The binder covers a surface of its target, an HTH hxlR-type domain-containing protein from Bacillota, that is built from helices, strands and the loops beside them. Arginine and glutamate side chains lie there among exposed hydrophobic groups.

Target sequence: MKVMTYKDAYTLGIAILQREDLCELLRQLDSCKKEIGRIALDMKVENRLMIRDGLQELTALGLVSTIIHKNVKPMQIEYALTNRGAKFLRAVKTIWETGEEIRKEYGAI

The starting design, a helical minibinder of 92 residues: SKLKIAKMFVKDGLKILEEGNPMGLIDLYNFYKDEDAVKDVAKEVAKEVEKGELSVDDLKEVFKELKEFLDEGGDVDELVKKFKEEAEKRKQ

Predicted structure:
Amino acid sequence: MKVMTYKDAYTLGIAILQREDLCELLRQLDSCKKEIGRIALDMKVENRLMIRDGLQELTALGLVSTIIHKNVKPMQIEYALTNRGAKFLRAVKTIWETGEEIRKEYGAI
Amino acid sequence: SKLKIAKMFVKDGLKILEEGNPMGLIDLYNFYKDEDAVKDVAKEVAKEVEKGELSVDDLKEVFKELKEFLDEGGDVDELVKKFKEEAEKRKQ
């Protein structure tokens, strides 16, 4: 387990950014909360447990929250971005968009 | 395709049960509740878990029987019945 011992906030942010699987999960939740089956379908991923593990990591980081509907039997679980998760995702998108601009300009290099 | 989905359901259930908490199978239900091939058995599994009458070890044994049933050519449409039978055996 990684302890919250990163040298600074910048190093932590980079560590999360390097996890393409986690960033894609954040993007899946950008427009609305989703159940895990919908996330798997939209990502076209057969390995549902990989998605479950990633959502658990994002929840532990405070970027995703669970919404449990106990009134429905069996209970339903939805995942949503927290305010922190939405903020982090905006940064991810900005980095991606800027990186794509640079790549198109210098891609022949 | 129906059999592939059923085998995935059972495999995923066994992997979740290795964690030692039967409530993990609520995630299994939520993965598969919209898959026609297994939605009925997924719902029954979640109901059994919410009752709390079966241990994680009991549920592991039940899922192993489901795996054998499918491996031996069992009918996917009978999977819910097979689950109920194996679960009831372990409540006695």
């Amino acid at each position: 387990m990684k302890v919250m011992t990163y040298k600074d906030a910048y190093t932590l942010g980079i560590a999360i950014l390097q996890r393409e699987d986690l960033c894609e999960l954040l993007r899946q939740l950008d427009s609305c909360k989703k159940e895990i089956g919908r996330i798997a379908l939209d990502m076209k991923v057969e390995n549902r447990l990989m998605i479950r593990d990633g959502l658990q990591e994002l929840t532990a980081l405070g970027l995703v929250s669970t919404i449990i509907h106990k009134n429905v039997k069996p209970m339903q679980i939805e995942y949503a971005l927290t305010n922190r998760g939405a903020k982090f995702l905006r940064a991810v998108k900005t980095i991606w968009e800027t990186g794509e601009e640079i790549r198109k300009e210098y891609g022949a290099i | 395709s129906k059999l592939k989905i059923a085998k995935m359901f059972v495999k995923d259930g066994l992997k979740i049960l290795e964690e030692g908490n039967p409530m993990g199978l609520i995630d299994l239900y939520n993965f598969y509740k919209d898959e026609d091939a297994v939605k009925d058995v997924a719902k029954e599994v979640a109901k059994e878990v919410e009752k709390g009458e079966l241990s994680v070890d009991d549920l592991k044994e039940v899922f192993k029987e489901l795996k054998e049933f499918l491996d031996e050519g069992g009918d996917v449409d009978e999977l819910v019945k097979k689950f109920k039978e194996e679960a009831e055996k372990r409540k006695q």

All structures and binding outcomes described here are computed, and none has been measured in an experiment.

At the start, binder helix 1 lies against target Glu46, Leu49 and Arg52. Helix 2 and the following loop meet target Glu35, Ile36, Arg48 and Arg52, while helices 2 and 3 reach target Pro74 and Met75. Each variant is made from the running best and compared with it, and its substitutions are carried forward only if it comes out ahead.

## Variant 1

What does F31L, a change from aromatic to aliphatic in helix 2, do?

It is predicted to strengthen binding greatly. Binder Phe31 rests against target Ile36, Arg48 and Arg52. Leucine keeps the first two and adds a backbone hydrogen bond to Arg48, while binder Asp34 gains contact with target Leu41. The smaller side chain probably lets the helix seat better. F31L enters the running best.

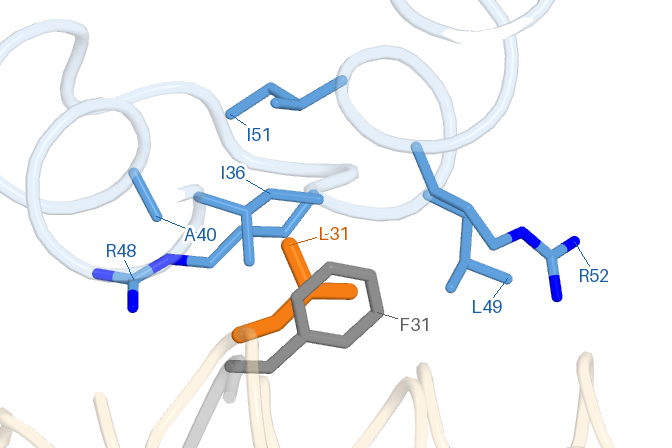
F31L, with the old side chain in gray, the new one in orange and target residues, including Ile36, Arg48 and Arg52, in blue. Here and below, any dashes link polar atoms that lie close in one sampled model; the text counts only contacts that most of the models share.

## Variant 2

How does E19W+L31F, with an aromatic ring in each of the first two helices, fare?

It comes out far behind in the prediction, and no reliable placement of the binder emerges. Undoing the previous gain while removing the salt bridge from binder Glu19 to target Arg52 could plausibly do harm at both sites.

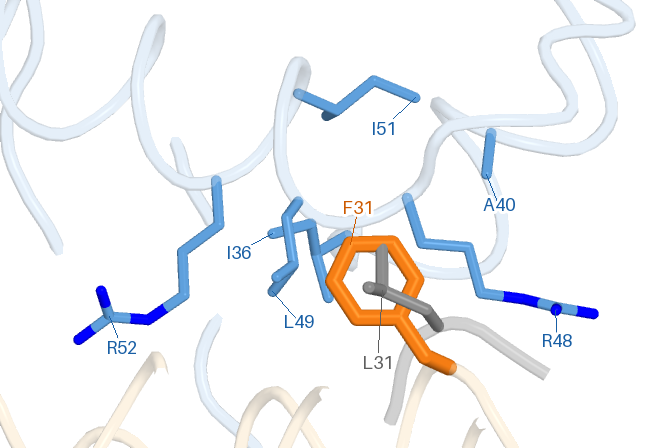
L31F among target Ile36, Arg48, Ile51 and Arg52.

## Variant 3

What follows from K4L+L31I+Y32Q+E35K?

The variant is predicted to bind much more weakly. The binder shifts, losing the salt bridge from Lys4 to target Glu46 and the packing of Tyr32 against target Arg48. At binder position 35, lysine sets a positive charge beside that arginine, where glutamate offers an attraction. Repulsion is a likely contributor, though no substitution is isolated here.

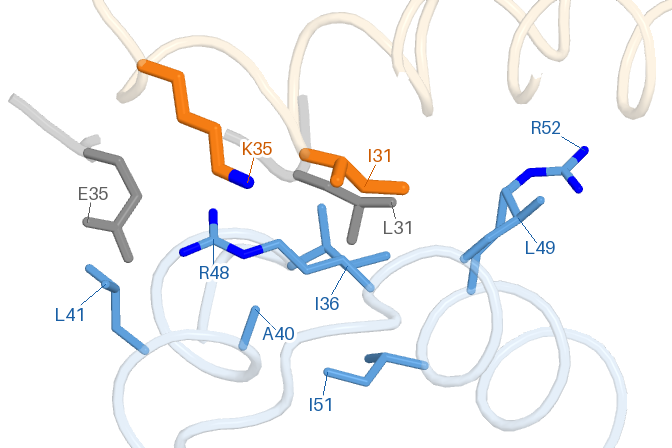
L31I and E35K with target Ile36, Leu41 and Arg48.

## Variant 4

How does the calculation treat Y29Q, which trades a ring for an amide in helix 2?

It strongly disfavors the change. Binder Tyr29 only grazes target Pro74, and glutamine actually makes fuller contact, so the local picture does not explain the result. Farther away, binder Lys4 and Met8 both let go of target Glu46, which may be the cost.

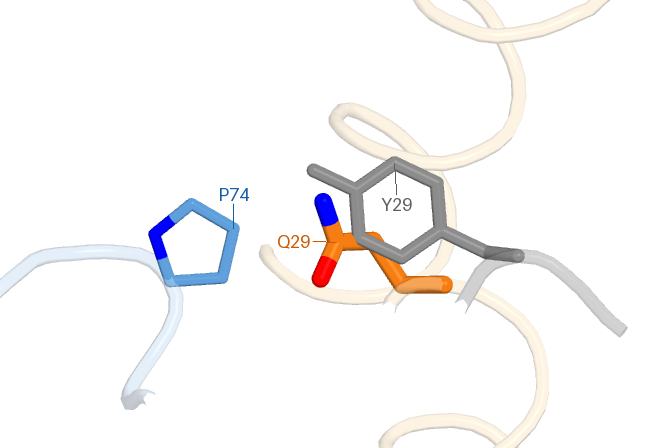
Y29Q beside target Pro74.

## Variant 5

What is the net effect of M8Q+M23K+D27I+K64E?

Predicted binding is about unchanged, so the running best stands. Binder Ile27 gives up the aspartate's salt bridge but still lies against target Arg52 and also reaches Ile77. Binder Gln8 keeps target Glu46 and loses Arg48, while positions 23 and 64 make no lasting contact. Gains and losses may cancel.

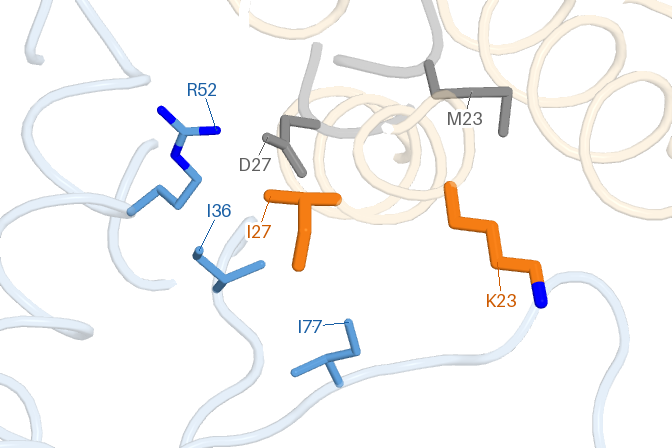
D27I and M23K, shown with target Ile36, Arg52 and Ile77.

## Variant 6

What happens when K33D reverses a charge in the loop after helix 2?

The substitution is predicted to impair binding. Binder Lys33 forms a salt bridge with target Glu35, whereas aspartate finds no steady partner. An acid cannot replace a base opposite a carboxylate, and the lost pairing is the simplest explanation.

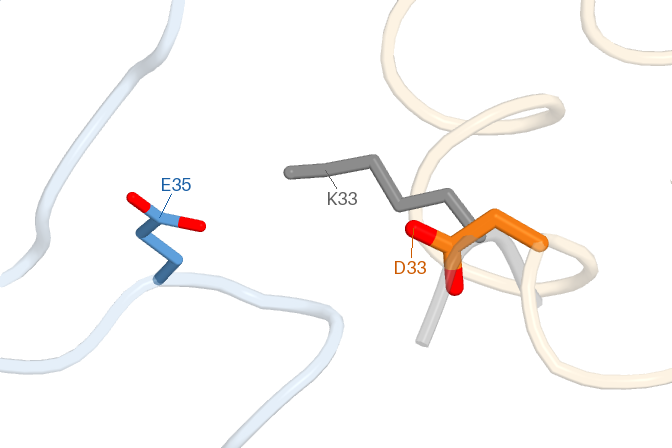
K33D near target Glu35.

## Variant 7

Where does I16S+L31I land against the running best?

It falls far behind in the prediction, with no dependable bound arrangement. Serine removes the hydrophobic group that binder Ile16 lays against target Leu49, and isoleucine at position 31 branches closer to the backbone than leucine. Either could disturb the fit.

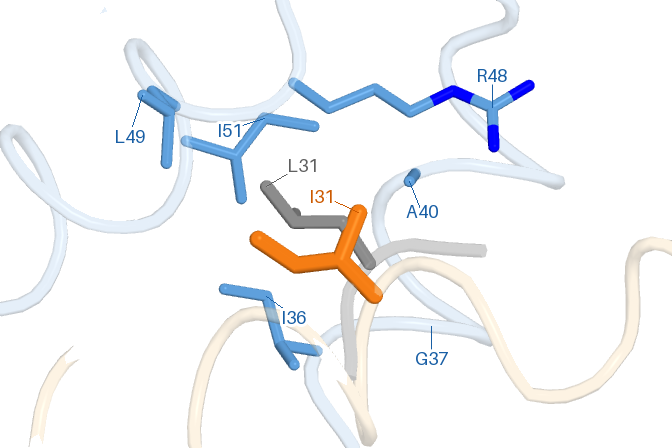
L31I with target Ile36, Arg48 and Ile51.

## Variant 8

What comes of replacing four charged residues in E19N+D27E+K33W+E35V?

The combination is predicted to weaken binding severely. The binder's position is too uncertain for new contacts to be read. In the running best, all four residues form salt bridges, with target Arg52, Glu35 or Arg48, so disrupting that network is a reasonable suspect.

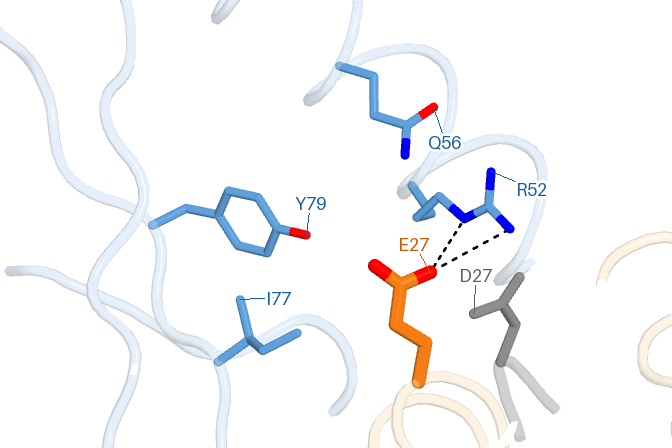
D27E with target Arg52, Gln56, Ile77 and Tyr79.

## Variant 9

Does I16M+Y32E, in helices 1 and 2, help or hurt?

It is heavily disfavored by the calculation. A glutamate at binder position 32 might seem a natural partner for target Arg48, yet it makes no stable contact, and the tyrosine's packing is gone. Binder Met16 touches target Arg52 as well as Leu49, but the binder shifts and releases target Glu46. A ring may suit the arginine's flat head and long stem better than another charge does.

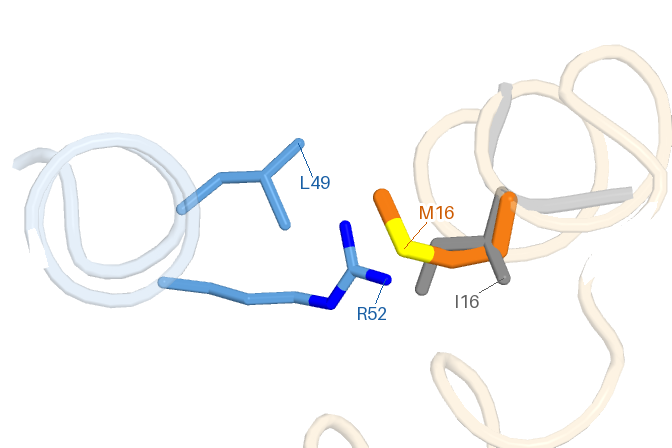
I16M near target Leu49 and Arg52, with the old binder laid onto the new pose.

## Variant 10

What does D27E, which adds a single methylene in helix 2, do alone?

It is predicted to impair binding sharply. Both acids rest against target Arg52 and form a salt bridge with it, and binder Asn30 even gains hydrogen bonds to the target backbone. The contacts do not account for the loss. Preserving a charge evidently does not guarantee the same predicted binding.

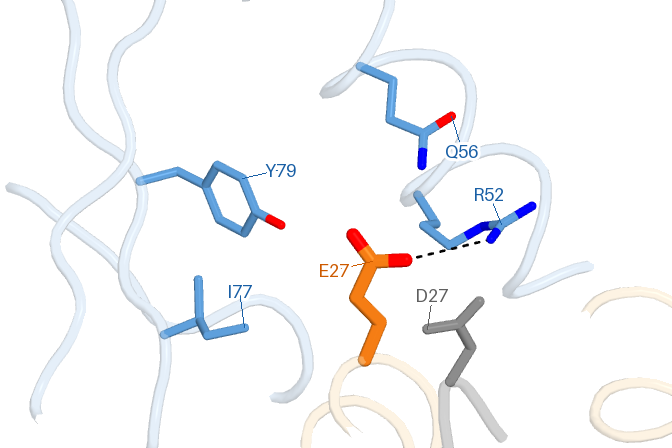
D27E beside target Arg52, with Gln56, Ile77 and Tyr79 also drawn.

## Variant 11

How does E19W+E35I, which turns two acids into hydrophobic residues, compare?

This variant is predicted to bind far more weakly. Binder Trp19 has no persistent contact in place of the salt bridge to target Arg52. Binder Ile35 still touches target Arg48 but cannot pair with its charge, and it loses target Leu41. The two arginines appear to benefit from acidic partners, although each substitution's share is unknown.

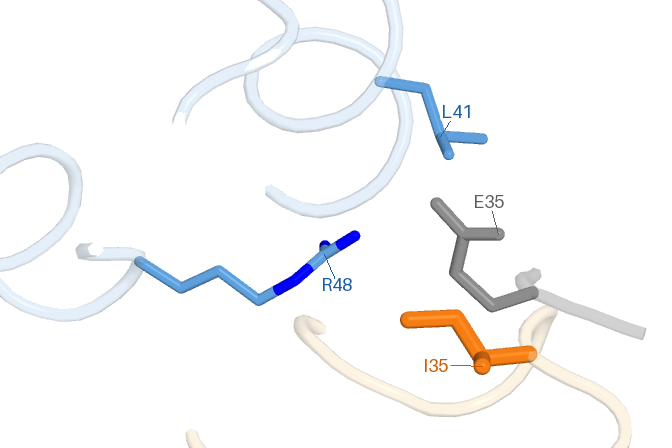
E35I with target Leu41 and Arg48.

## Variant 12

What results from D34L+A87V, in the loop and helix 5?

The pair is predicted to improve binding. Binder Asp34 touches target Leu41 but sits near the like charge of target Glu35. Leucine removes that conflict and settles against target Gly37 and Arg38. Binder position 87 has no steady contact before or after, so the loop offers the more direct explanation, without being isolated. Both substitutions join the running best.

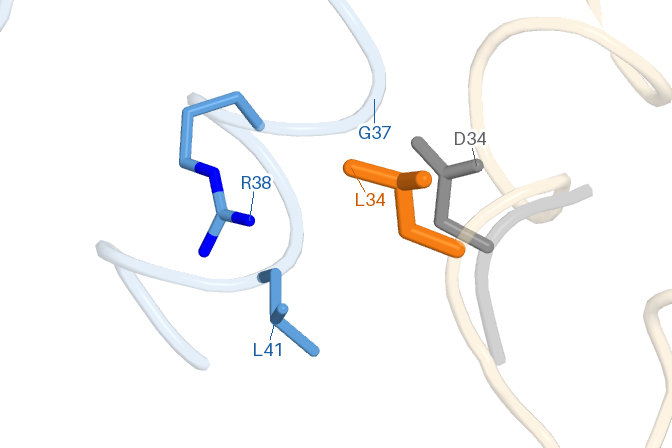
D34L with target Gly37, Arg38 and Leu41.

## Variant 13

Do the conservative changes K15R+Y32F alter the prediction?

The variant comes out roughly level and is not kept. Binder Arg15 retains target Leu49 and adds a hydrogen bond to Asn47, while binder Asp12 loses Leu49. Binder Phe32 covers target Arg48 as tyrosine does, suggesting that the ring matters more than its hydroxyl.

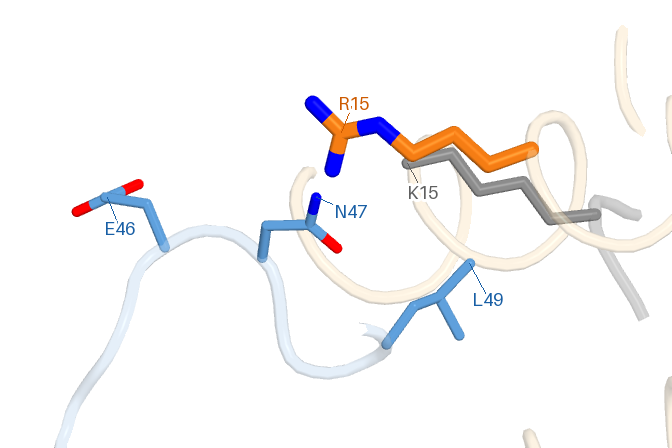
K15R with target Glu46, Asn47 and Leu49.

## Variant 14

How does the design respond to K4S+K15Y+L31F+L34K?

The calculation strongly disfavors it and yields no trustworthy pose. Serine cannot make binder Lys4's salt bridge to target Glu46, the bulkier phenylalanine returns to position 31, and binder Lys34 would bring positive charge near target Arg38. These remain possible causes only.

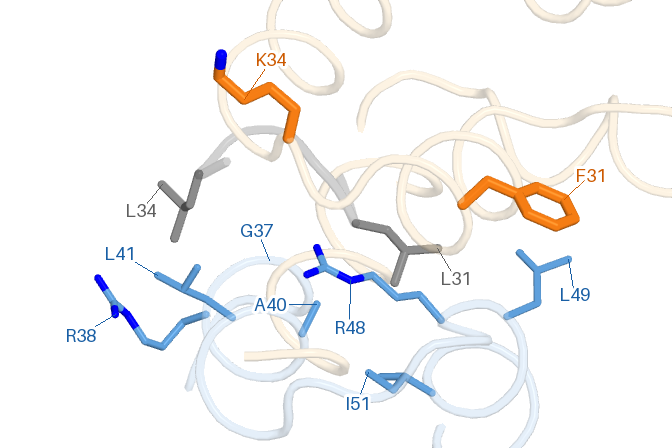
L31F and L34K near target Arg38, Leu41 and Arg48, with the variant laid onto the earlier design's pose.

## Variant 15

What is the outcome of G24N+D27Y+L34Y+V80K?

The variant is predicted to bind more tightly. Binder Tyr27 forgoes a salt bridge but spans target Arg52 and Ile77. Binder Tyr34 lies against target Glu35, Gly37 and Leu41 and hydrogen-bonds to that glutamate, which a leucine side chain cannot do. Binder Asn24 just brushes target Arg52, and binder Lys80 has no steady contact. Broader coverage by the two rings may explain the gain, but it belongs to the whole set, and all four are carried forward.

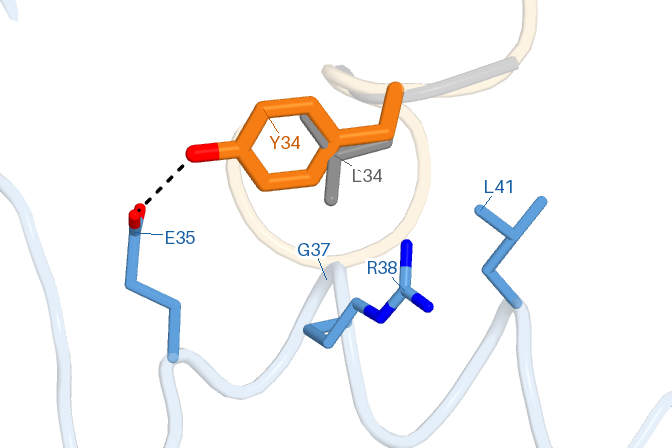
L34Y with target Glu35, Gly37, Arg38 and Leu41.

## Variant 16

What do the smaller side chains of K15N+I26V+Y29I+Y32V do?

They are predicted to weaken binding. Binder Val26 and Ile29 maintain contact with target Met75 and Pro74, respectively. However, binder Asn15 scarcely reaches target Leu49, and target Arg48 loses its packing with binder positions 8 and 32 and its hydrogen bond with Leu31. Thinner coverage of this target helix is a plausible cause.

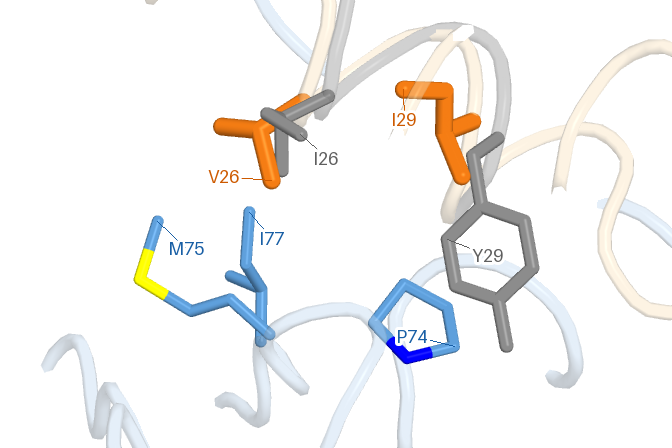
I26V and Y29I with target Pro74, Met75 and Ile77.

## Variant 17

How does Y27T+Y29F, replacing two tyrosines in helix 2, turn out?

It comes out behind in the prediction. Binder Phe29 still meets target Pro74, whereas Thr27 keeps target Arg52 but falls short of Ile77. Binder Asn30 and Leu31 also lose target Ile36 and Ile51, respectively. The shorter reach at position 27 may be responsible, though a role for Y29F cannot be excluded.

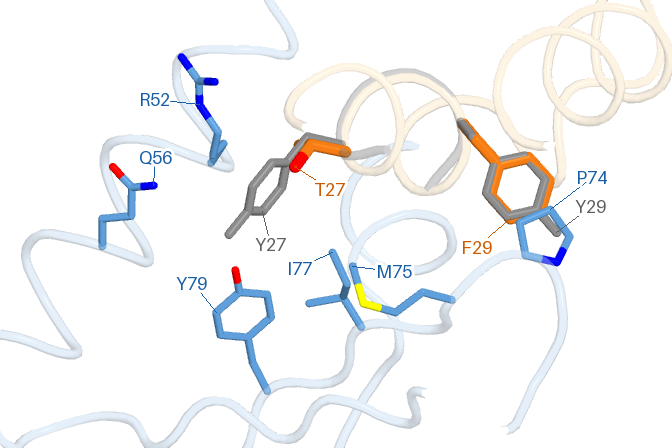
Y27T and Y29F with target Arg52, Pro74 and Ile77.

## Variant 18

What is the effect of lengthening an amide in helix 2 with N30Q?

The change is disfavored by the calculation. Binder Asn30 hydrogen-bonds to the backbone of both target Met75 and Ile77. Glutamine keeps only the first of those bonds and loses contact with target Gln76. Backbone groups have little freedom to adjust, so the shorter amide probably matches their spacing better.

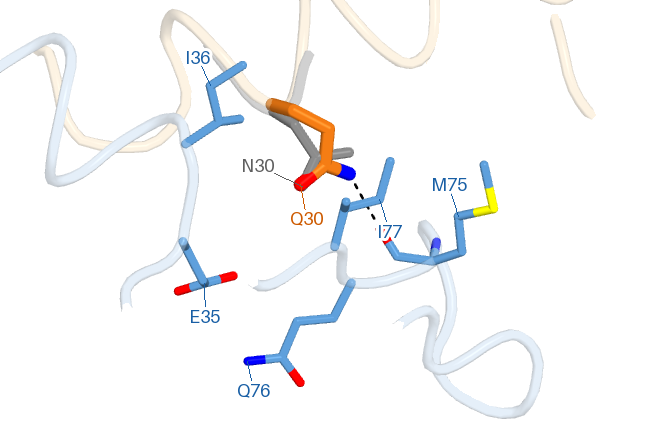
N30Q with target Ile36, Met75, Gln76 and Ile77.

## Variant 19

What does K15R in helix 1 do by itself?

It leaves predicted binding essentially the same and is not adopted. Arginine again keeps target Leu49 and adds a hydrogen bond to Asn47, while binder Leu31 loses target Ile51. An extra hydrogen bond need not bring a net gain, perhaps because it replaces bonds to water.

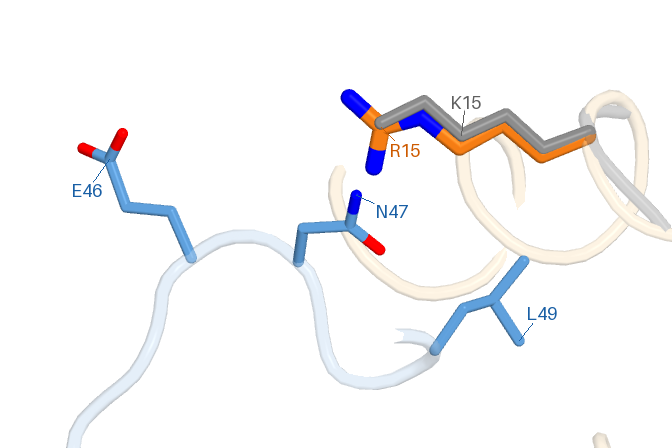
K15R beside target Asn47 and Leu49, with Glu46 also drawn.

## The resulting design

The overall best is variant 15, which carries G24N+D27Y+F31L+D34Y+V80K+A87V relative to the start. It is predicted to bind far more tightly than the starting design, and its interface is modelled with confidence.

Final sequence: SKLKIAKMFVKDGLKILEEGNPMNLIYLYNLYKYEDAVKDVAKEVAKEVEKGELSVDDLKEVFKELKEFLDEGGDVDELKKKFKEEVEKRKQ

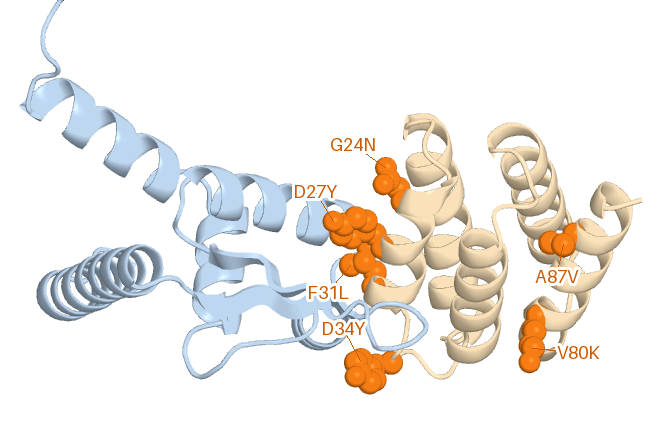
The whole final complex, with the target in pale blue, the binder in pale orange and side chains that differ from the start as orange spheres.

## What this target wants

The predictions favor an interface centered on binder helix 2 and the following loop. Single substitutions support leucine over phenylalanine at position 31, against target Ile36, Arg48 and Ile51, and asparagine over glutamine at 30, facing the target backbone. They also support tyrosine over glutamine at 29, beside target Pro74, and lysine over aspartate at 33, opposite target Glu35.

Combined substitutions suggest, less firmly, aromatic rings at binder position 27 for target Arg52 and Ile77, at 32 for target Arg48, and at 34, where tyrosine offers both packing and a hydrogen bond. Around these, the favored designs keep binder Glu19 and Glu35 paired with target Arg52 and Arg48, binder Lys4 paired with target Glu46, and binder Ile16 against target Leu49.

The calculations argue against placing like charges near target Glu35 or Arg48, stripping away those salt bridges, or shrinking the side chains that cover target Arg48 and Leu49. They also favor close attention to length, since one added methylene, in either D27E or N30Q, is enough to weaken predicted binding.